# Mutating a minibinder against a Chitinophaga SCP2 domain-containing protein

The target was an SCP2 domain-containing protein from Chitinophaga, possibly a single domain of it: MELTEIFDQMRVQVEDMDPIQAKMKLVMGEHIFLIDGTGEKNIISQDDVEANCVVKTDLNTFYKMKSGKLNPILALMEGKINIDGSMGLAFKMKSLLA

The starting design was an 89-residue minibinder: DEEREEIAELIDELLDKVSPEELDEAAEKAKKKKGKIKFGERILEELVKKAKSLKELAKLFKKLIKEAGDDKSKLAIIAIVFIFLLMNN

This is the structural model for those sequences.
């Protein structure tokens, strides 16, 4: 599955959620997905701006999680995910990595 | 390995039971106490470090969840402490 297809799936997923009232940035190698939930709905983009929560992983780990081959909590336990900022927001949004 | 996946699934299920605010409070407390977070009369970090296997850790996790009951603050602390300590091991 290509990153553009994953982006489109995540856009639908986050738009179905209540606004997170914050910004969350997912960094996958050199790629960035920003979820801006500060308005009336959650909007996903590729903007590289400051966020309340930054979740960082490499691209291979991201693909494994999205394909169901790696549990995100297990990836975190193995040091393959770094979380900076709100731990609560990161864990609320963990389904985006599954 | 199968035991690591079991613990991850248990933590994953626990994280669904607590709010982002409760988790943020637990994470901040864990950082401030540097692993000396009390659970009753015990220190959680010491209990987790005494476990000699992942199977023992899973049993300890389940026991602590049962003891916490519906106390969201205790549930969040358990999740955060196990995550932080397992990341360092």
């Amino acid at each position: 599955m290509e990153l553009t297809e994953i982006f489109d799936q995540m856009r639908v997923q986050v738009e179905d959620m209540d606004p997170i009232q914050a910004k969350m940035k997912l960094v996958m190698g050199e790629h960035i997905f920003l979820i801006d939930g500060t308005g009336e709905k959650n909007i996903i983009s590729q903007d590289d701006v400051e966020a309340n929560c930054v979740v960082k992983t490499d691209l291979n780990t991201f693909y494994k999680m999205k394909s169901g081959k790696l549990n995100p909590i297990l990836a975190l336990m193995e040091g393959k995910i770094n979380i900076d900022g709100s731990m609560g927001l990161a864990f609320k949004m963990k389904s985006l990595l599954a | 390995d199968e035991e690591r996946e079991e613990i991850a699934e248990l933590i994953d299920e626990l994280l669904d039971k607590v709010s982002p605010e409760e988790l943020d409070e637990a994470a901040e407390k864990a950082k401030k106490k540097k692993g000396k977070i009390k659970f009753g009369e015990r220190i959680l970090e010491e209990l987790v470090k005494k476990a000699k296997s992942l199977k023992e850790l899973a049993k300890l996790f389940k026991k602590l969840i049962k003891e916490a009951g519906d106390d969201k603050s205790k549930l969040a602390i358990i999740a955060i402490v196990f995550i932080f300590l397992l990341m360092n091991n």

Every structure and binding outcome here came from computation rather than experiment.

Round 1. P20E/L86M changed the binder's P20, which lay against target G88 and K92, and its L86, which met target M77. The variant ranked higher than the starting design and became the baseline. E20 kept the proline's partners and added target L89, while M86 stayed on M77. Binder A8 also reached M77, and binder I80 reached target F91. The longer, more flexible side chains may have fitted the surface better, though their effects could not be separated.

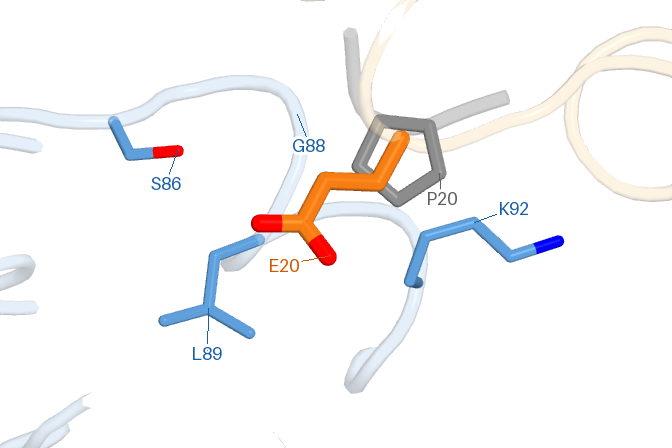
P20E beside target S86, G88, L89 and K92, with the old side chain in gray, the new one in orange and target residues in blue. Dashes in these pictures mark polar contacts in a single prediction; some don't hold up in repeat predictions, and the text doesn't count them.

Round 2. L15Y/E20L/M86V replaced the leucine touching target I73, F91 and K94, along with both newly installed residues. Predicted binding was far weaker. The model could not place the variant reliably, so its contacts were unknown. Tyrosine may have crowded the site, leucine removed a negative charge near target K92, and valine may have been too short to reach M77.

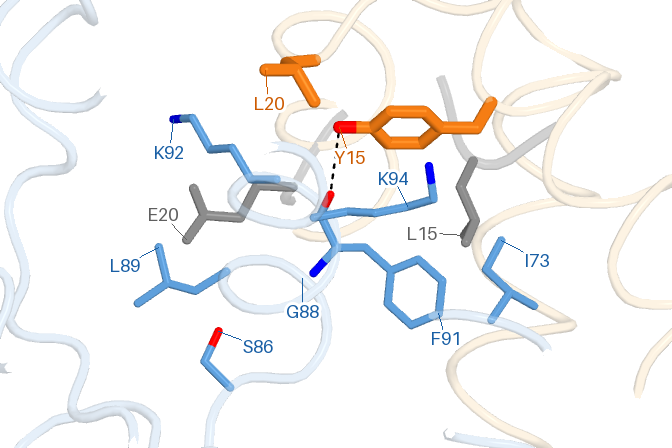
L15Y and E20L near target I73, G88, L89, F91, K92 and K94.

Round 3. D12L/L15I/L23F again varied L15. It also altered D12, which hydrogen-bonded to target N71, touched I73 and formed a salt bridge with K94, and L23, which rested on target G88 and F91. The rank hardly moved, and the baseline stayed. L12 traded polar bonds for nonpolar contact with target P72, I73 and K94. I15 kept the leucine's partners and added a backbone hydrogen bond with K92, while F23 touched only F91. Gains and losses may have cancelled.

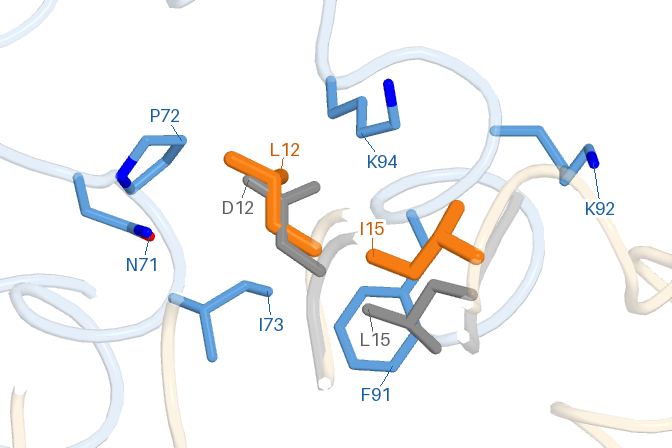
L15I and D12L with target N71, P72, I73, F91, K92 and K94.

Round 4. L23V/K49A/F84K shortened the leucine over target G88 and F91, replaced a lysine with no steady target contact, and removed a phenylalanine that touched target M87. By the model, this variant was more likely to bind, and it became the baseline. V23 kept both partners and added target M87, which binder I80 now met too. Neither A49 nor K84 held a contact. Less bulk may have let the helices settle around target M87, but no mutation was tested alone.

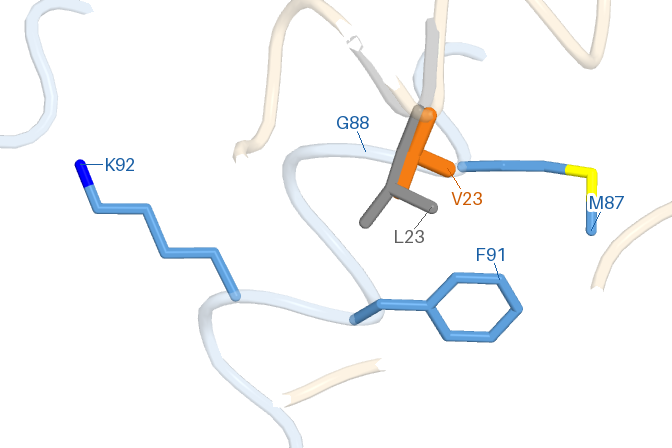
L23V among target M87, G88, F91 and K92.

Round 5. E9N/I11V changed E9, which grazed target N71, and I11, which lay against target I73. The pair was predicted to be tolerated, with no clear gain, and was not kept. N9 hydrogen-bonded to N71, and V11 touched both I73 and M77. Meanwhile binder R4 lost its hydrogen bond to the target M77 backbone and met L74, so the changes may have amounted to an even exchange.

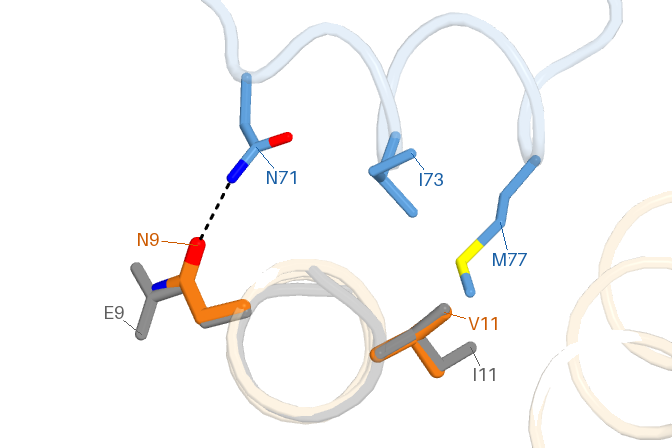
I11V and E9N next to target N71, I73 and M77.

Round 6. I7N/I83T put polar residues in place of I7, which only brushed target M77, and I83, which sat against target L76 and F91. The variant ranked lower. N7 remained marginal, while T83 kept only a faint touch on its partners. The likelier cause was position 83, where a smaller, hydroxyl-bearing side chain covered the hydrophobic surface less well.

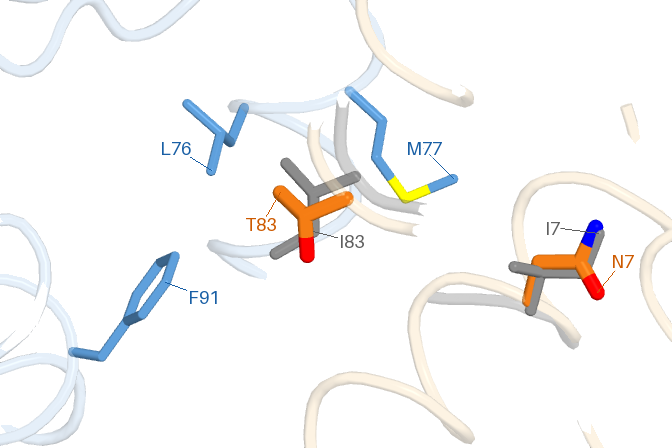
I83T and I7N facing target L76, M77 and F91.

Round 7. R4A/E5D/E20Q altered R4, hydrogen-bonded to the target M77 backbone, and E5, which touched target L74. It also changed E20, which in this baseline lay along target G88, L89 and K92 and formed a salt bridge with that lysine. The set was predicted to be highly damaging, and no dependable complex emerged. Glutamine resembles glutamate in shape but lacks its charge, so losing the salt bridge was one plausible cause, alongside the shorter side chains at 4 and 5.

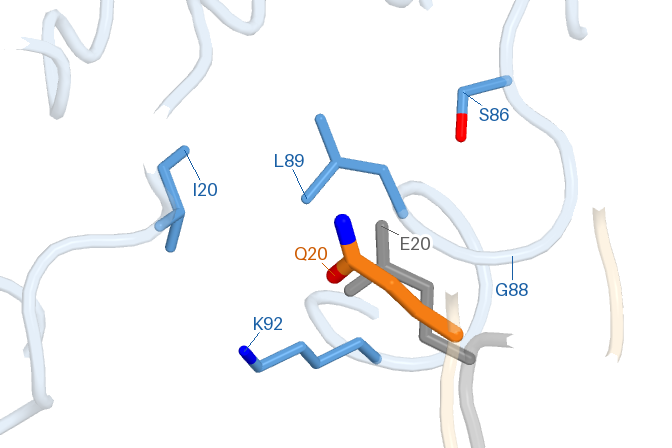
E20Q with target I20, S86, G88, L89 and K92.

Round 8. L15M/D24N/A27R changed L15, now on target I73 and F91, and A27, which skimmed target M87. Between them, D24 hydrogen-bonded to target S86 and the backbone of M87 and G88. The model judged the variant much less likely to bind. N24 held no steady contact, M15 left I73 for K94 while keeping F91, and R27 stayed peripheral. A carboxylate accepts hydrogen bonds well from backbone NH groups, and the neutral amide was probably a poor substitute.

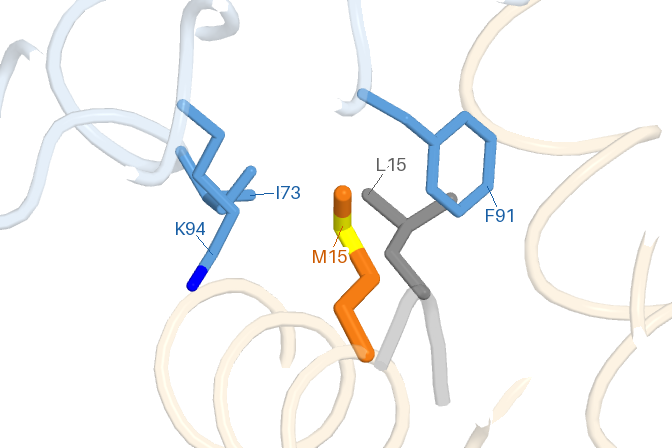
L15M beside target I73, F91 and K94.

Round 9. R4Q/A8M/D24L replaced the arginine bonded to target M77, the alanine nestled against target I73, L74 and M77, and the aspartate bonded to S86 and the neighbouring backbone. The design fell far below the baseline in rank, and its position on the target was uncertain. Leucine could not supply the aspartate's hydrogen bonds, and methionine may not have fitted where alanine had.

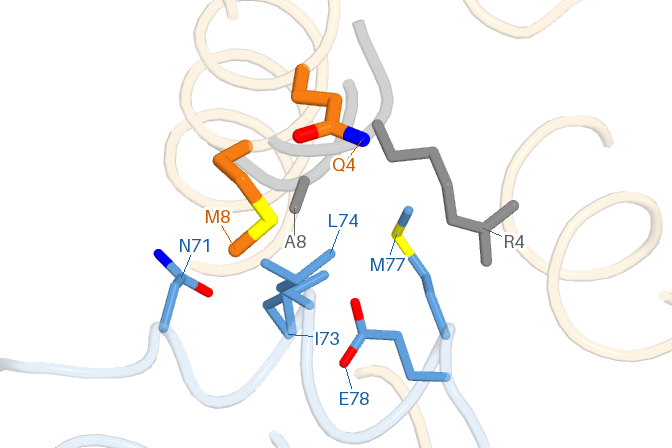
A8M and R4Q near target N71, I73, L74, M77 and E78, with the variant laid onto the earlier design's pose.

Round 10. L15E/E20G exchanged the leucine on target I73 and F91 and the glutamate paired with target K92. Predicted binding weakened sharply, with no trustworthy arrangement to inspect. Placing a charge against hydrophobic residues was probably costly. Glycine also removed the side chain at 20 and may have loosened the second helix.

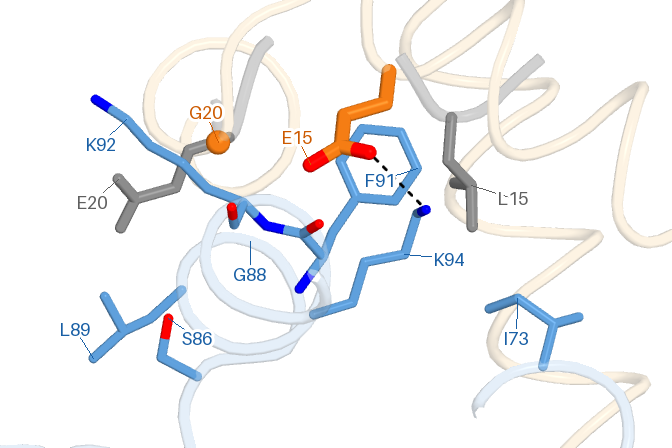
L15E and E20G near target I73, G88, L89, F91, K92 and K94.

Round 11. D12Q/L15I revisited the aspartate that met target N71, I73 and K94 and the leucine on I73 and F91. This variant was less likely to bind, by the model. Q12 kept all the aspartate's partners but not the salt bridge, and I15 lost I73. Round 3 had tolerated both I15 and an uncharged residue 12, so the cost apparently depended on context. There, L12 may have compensated with nonpolar contact.

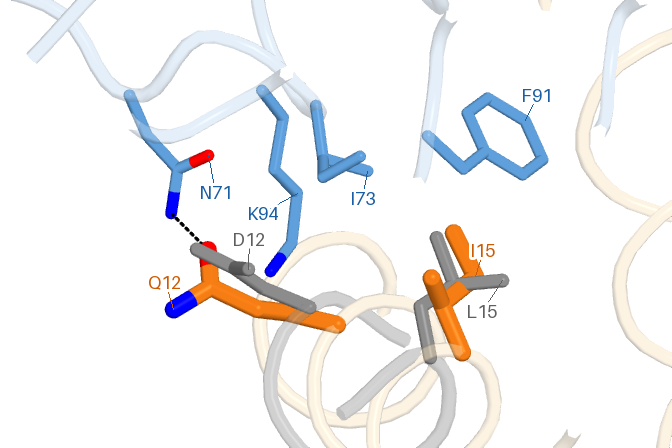
D12Q and L15I with target N71, I73, F91 and K94.

Round 12. L15Q/D16E/I80F changed the leucine on target I73 and F91, the aspartate forming a salt bridge with target K94, and the isoleucine touching target M87. The variant ranked far lower, and the model did not settle on a binding mode. D16E preserved the charge, so suspicion fell more on the polar glutamine at 15 or the bulky ring at 80.

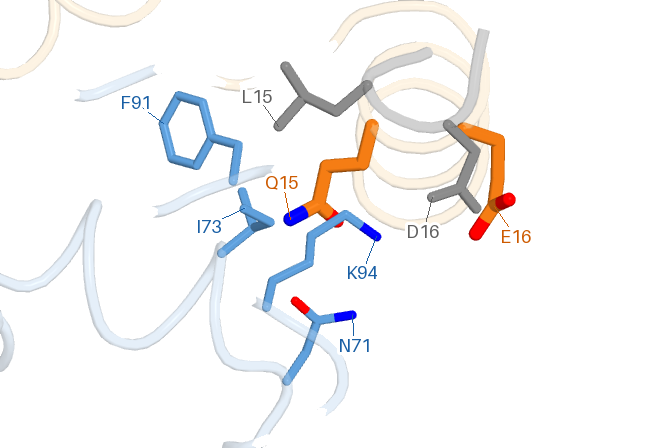
L15Q and D16E near target N71, I73, F91 and K94, with the variant laid onto the earlier design's pose.

Round 13. E9N/E13D/L85Y altered the glutamate at the edge of target N71 and two residues with no steady target contact. The combination was predicted to be advantageous and became the baseline. N9 hydrogen-bonded to N71 and binder D24 lay closer against target S86, while D13 and Y85 made no lasting contact. The same N9 bond had brought no net gain in round 5, so the contacts did not fully explain the result.

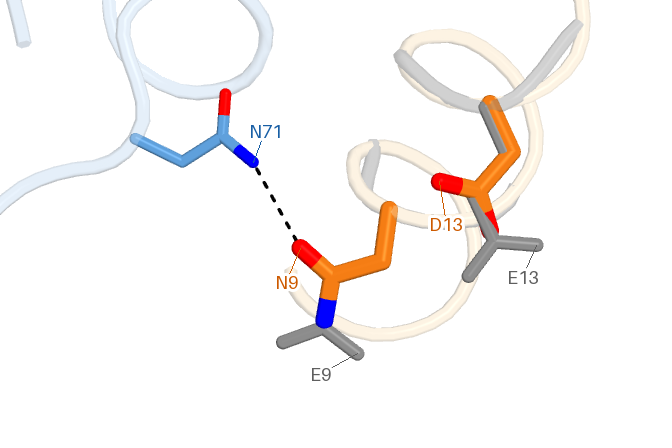
E9N and E13D shown with target N71.

Round 14. N9T/L15K/M87L replaced the new partner of target N71, the leucine on target I73 and F91, and the binder's own M87, which lay against target L76 and M77. Binding was predicted to be much weaker, and the complex could not be modelled with confidence. Lysine at 15 would have put a positive charge on a hydrophobic patch near target K94, although the other mutations may also have contributed.

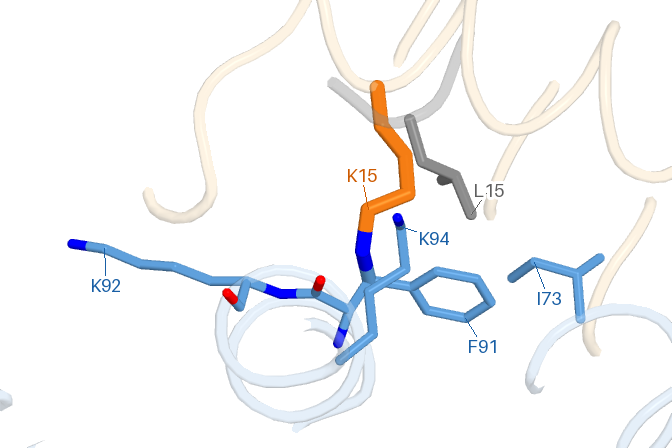
L15K near target I73, F91, K92 and K94.

Round 15. D24I/I83V changed the aspartate bonded to target S86, M87 and G88 and trimmed the isoleucine on target L76 and F91. The model rated the pair as severely damaging. I24 only brushed G88 and K92, and V83 lost L76. Binder E20 also slipped off G88 and L89, and V23 off target M87, suggesting that the aspartate had helped hold the second helix in place.

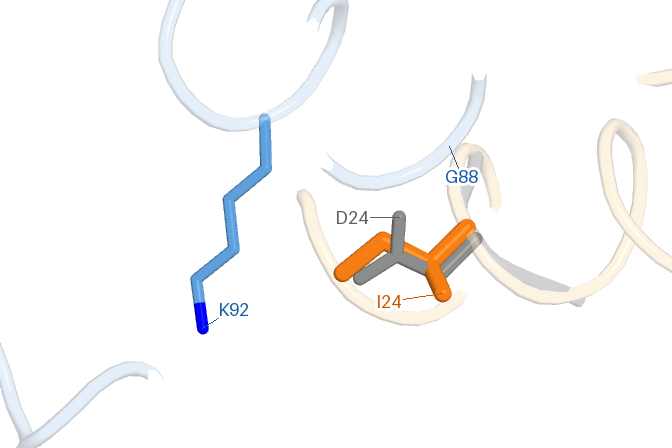
D24I with target G88 and K92, with the old binder laid onto the new pose.

Round 16. R4P/N9Q/V23T altered the residues hydrogen-bonded to target M77 and N71, and the valine on target M87, G88 and F91. The rank dropped steeply. Q9 still bonded to N71, but P4 only skimmed L74 and M77, and T23 kept just a trace of contact with F91. Threonine matches valine in shape, so its polarity was a likely problem. Proline may also have disturbed the first helix.

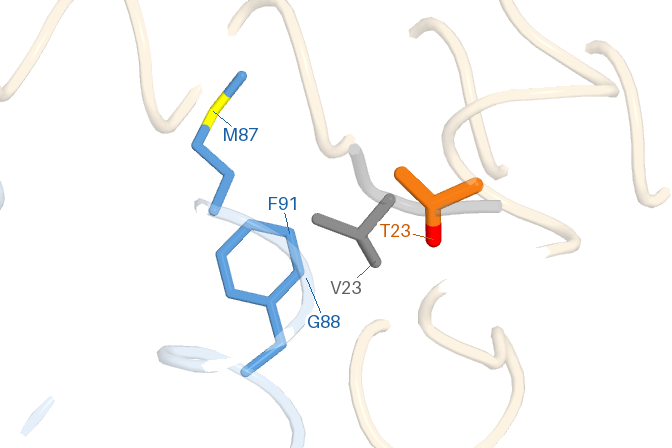
V23T beside target M87, G88 and F91.

Round 17. A8F/D12M/D16Y enlarged the alanine against target I73, L74 and M77 and replaced both aspartates paired with target K94, of which D12 also met N71 and I73. The variant was far less likely to bind, according to the model. F8 added N71, but M12 kept only I73 and Y16 had no steady partner. Both salt bridges vanished, as did the hydrogen bonds from binder R4 and N9. The large ring may have displaced the first helix.

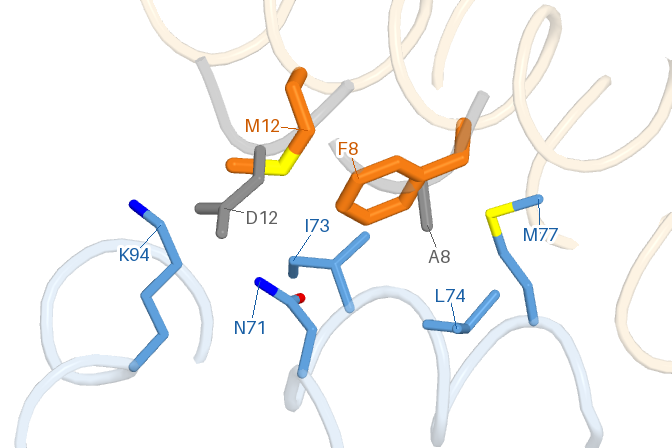
A8F and D12M among target N71, I73, L74, M77 and K94.

Round 18. R4P/L15F/I83V changed the arginine bonded to target M77, the leucine on target I73 and F91, and the isoleucine on target L76 and F91. Predicted binding was far weaker. F15 kept its partners and added K94, but P4 made only glancing contact and V83 moved to target M87. Binder E5, A8 and N9 lost their respective contacts with L74, M77 and N71, suggesting a shift that outweighed any local gain.

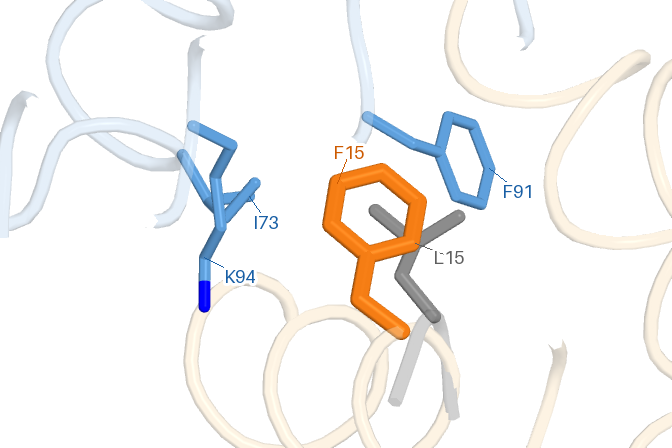
L15F beside target I73, F91 and K94.

The best design was the round 13 baseline, carrying E9N/E13D/P20E/L23V/K49A/F84K/L85Y/L86M. It ranked far higher than the start, and its interface was predicted with confidence: DEEREEIANLIDDLLDKVSEEEVDEAAEKAKKKKGKIKFGERILEELVAKAKSLKELAKLFKKLIKEAGDDKSKLAIIAIVFIKYMMNN

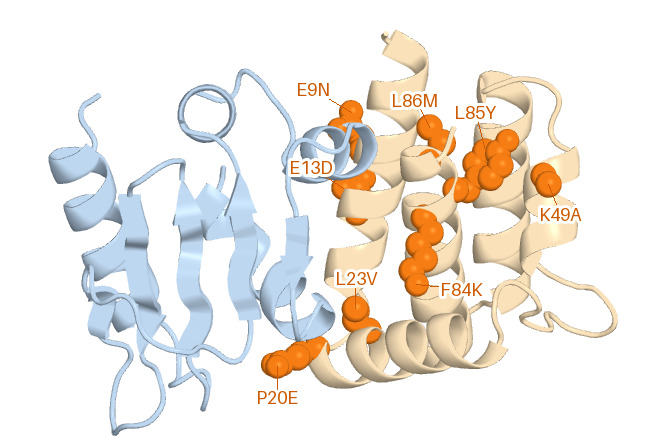
The final complex, with the target in pale blue, the binder in pale orange and side chains that differ from the start as orange spheres.

The predictions favored covering the target's hydrophobic I73, L74, L76, M77, M87 and F91 with nonpolar side chains of closely matched size. On the binder, that meant a small alanine at 8, leucine at 15, valine at 23, isoleucines at 11, 80 and 83, and methionines at 86 and 87.

Around that patch, they favored acidic residues: D24 for target S86 and the M87 and G88 backbone, D12 and D16 for K94, and E20 for K92. Every variant that replaced D24 ranked far lower, whereas D12 gave way to leucine in one tolerated combination. Binder N9 and R4 added hydrogen bonds to target N71 and the M77 backbone, though neither bond alone tracked the ranking.

The predictions argued against bulk at 8, polar, charged or aromatic residues at 15, threonine at 23, smaller residues at 83, proline at 4, and giving up the carboxylates at 20 and 24. Because the mutations always came in groups, each of these preferences remained an inference.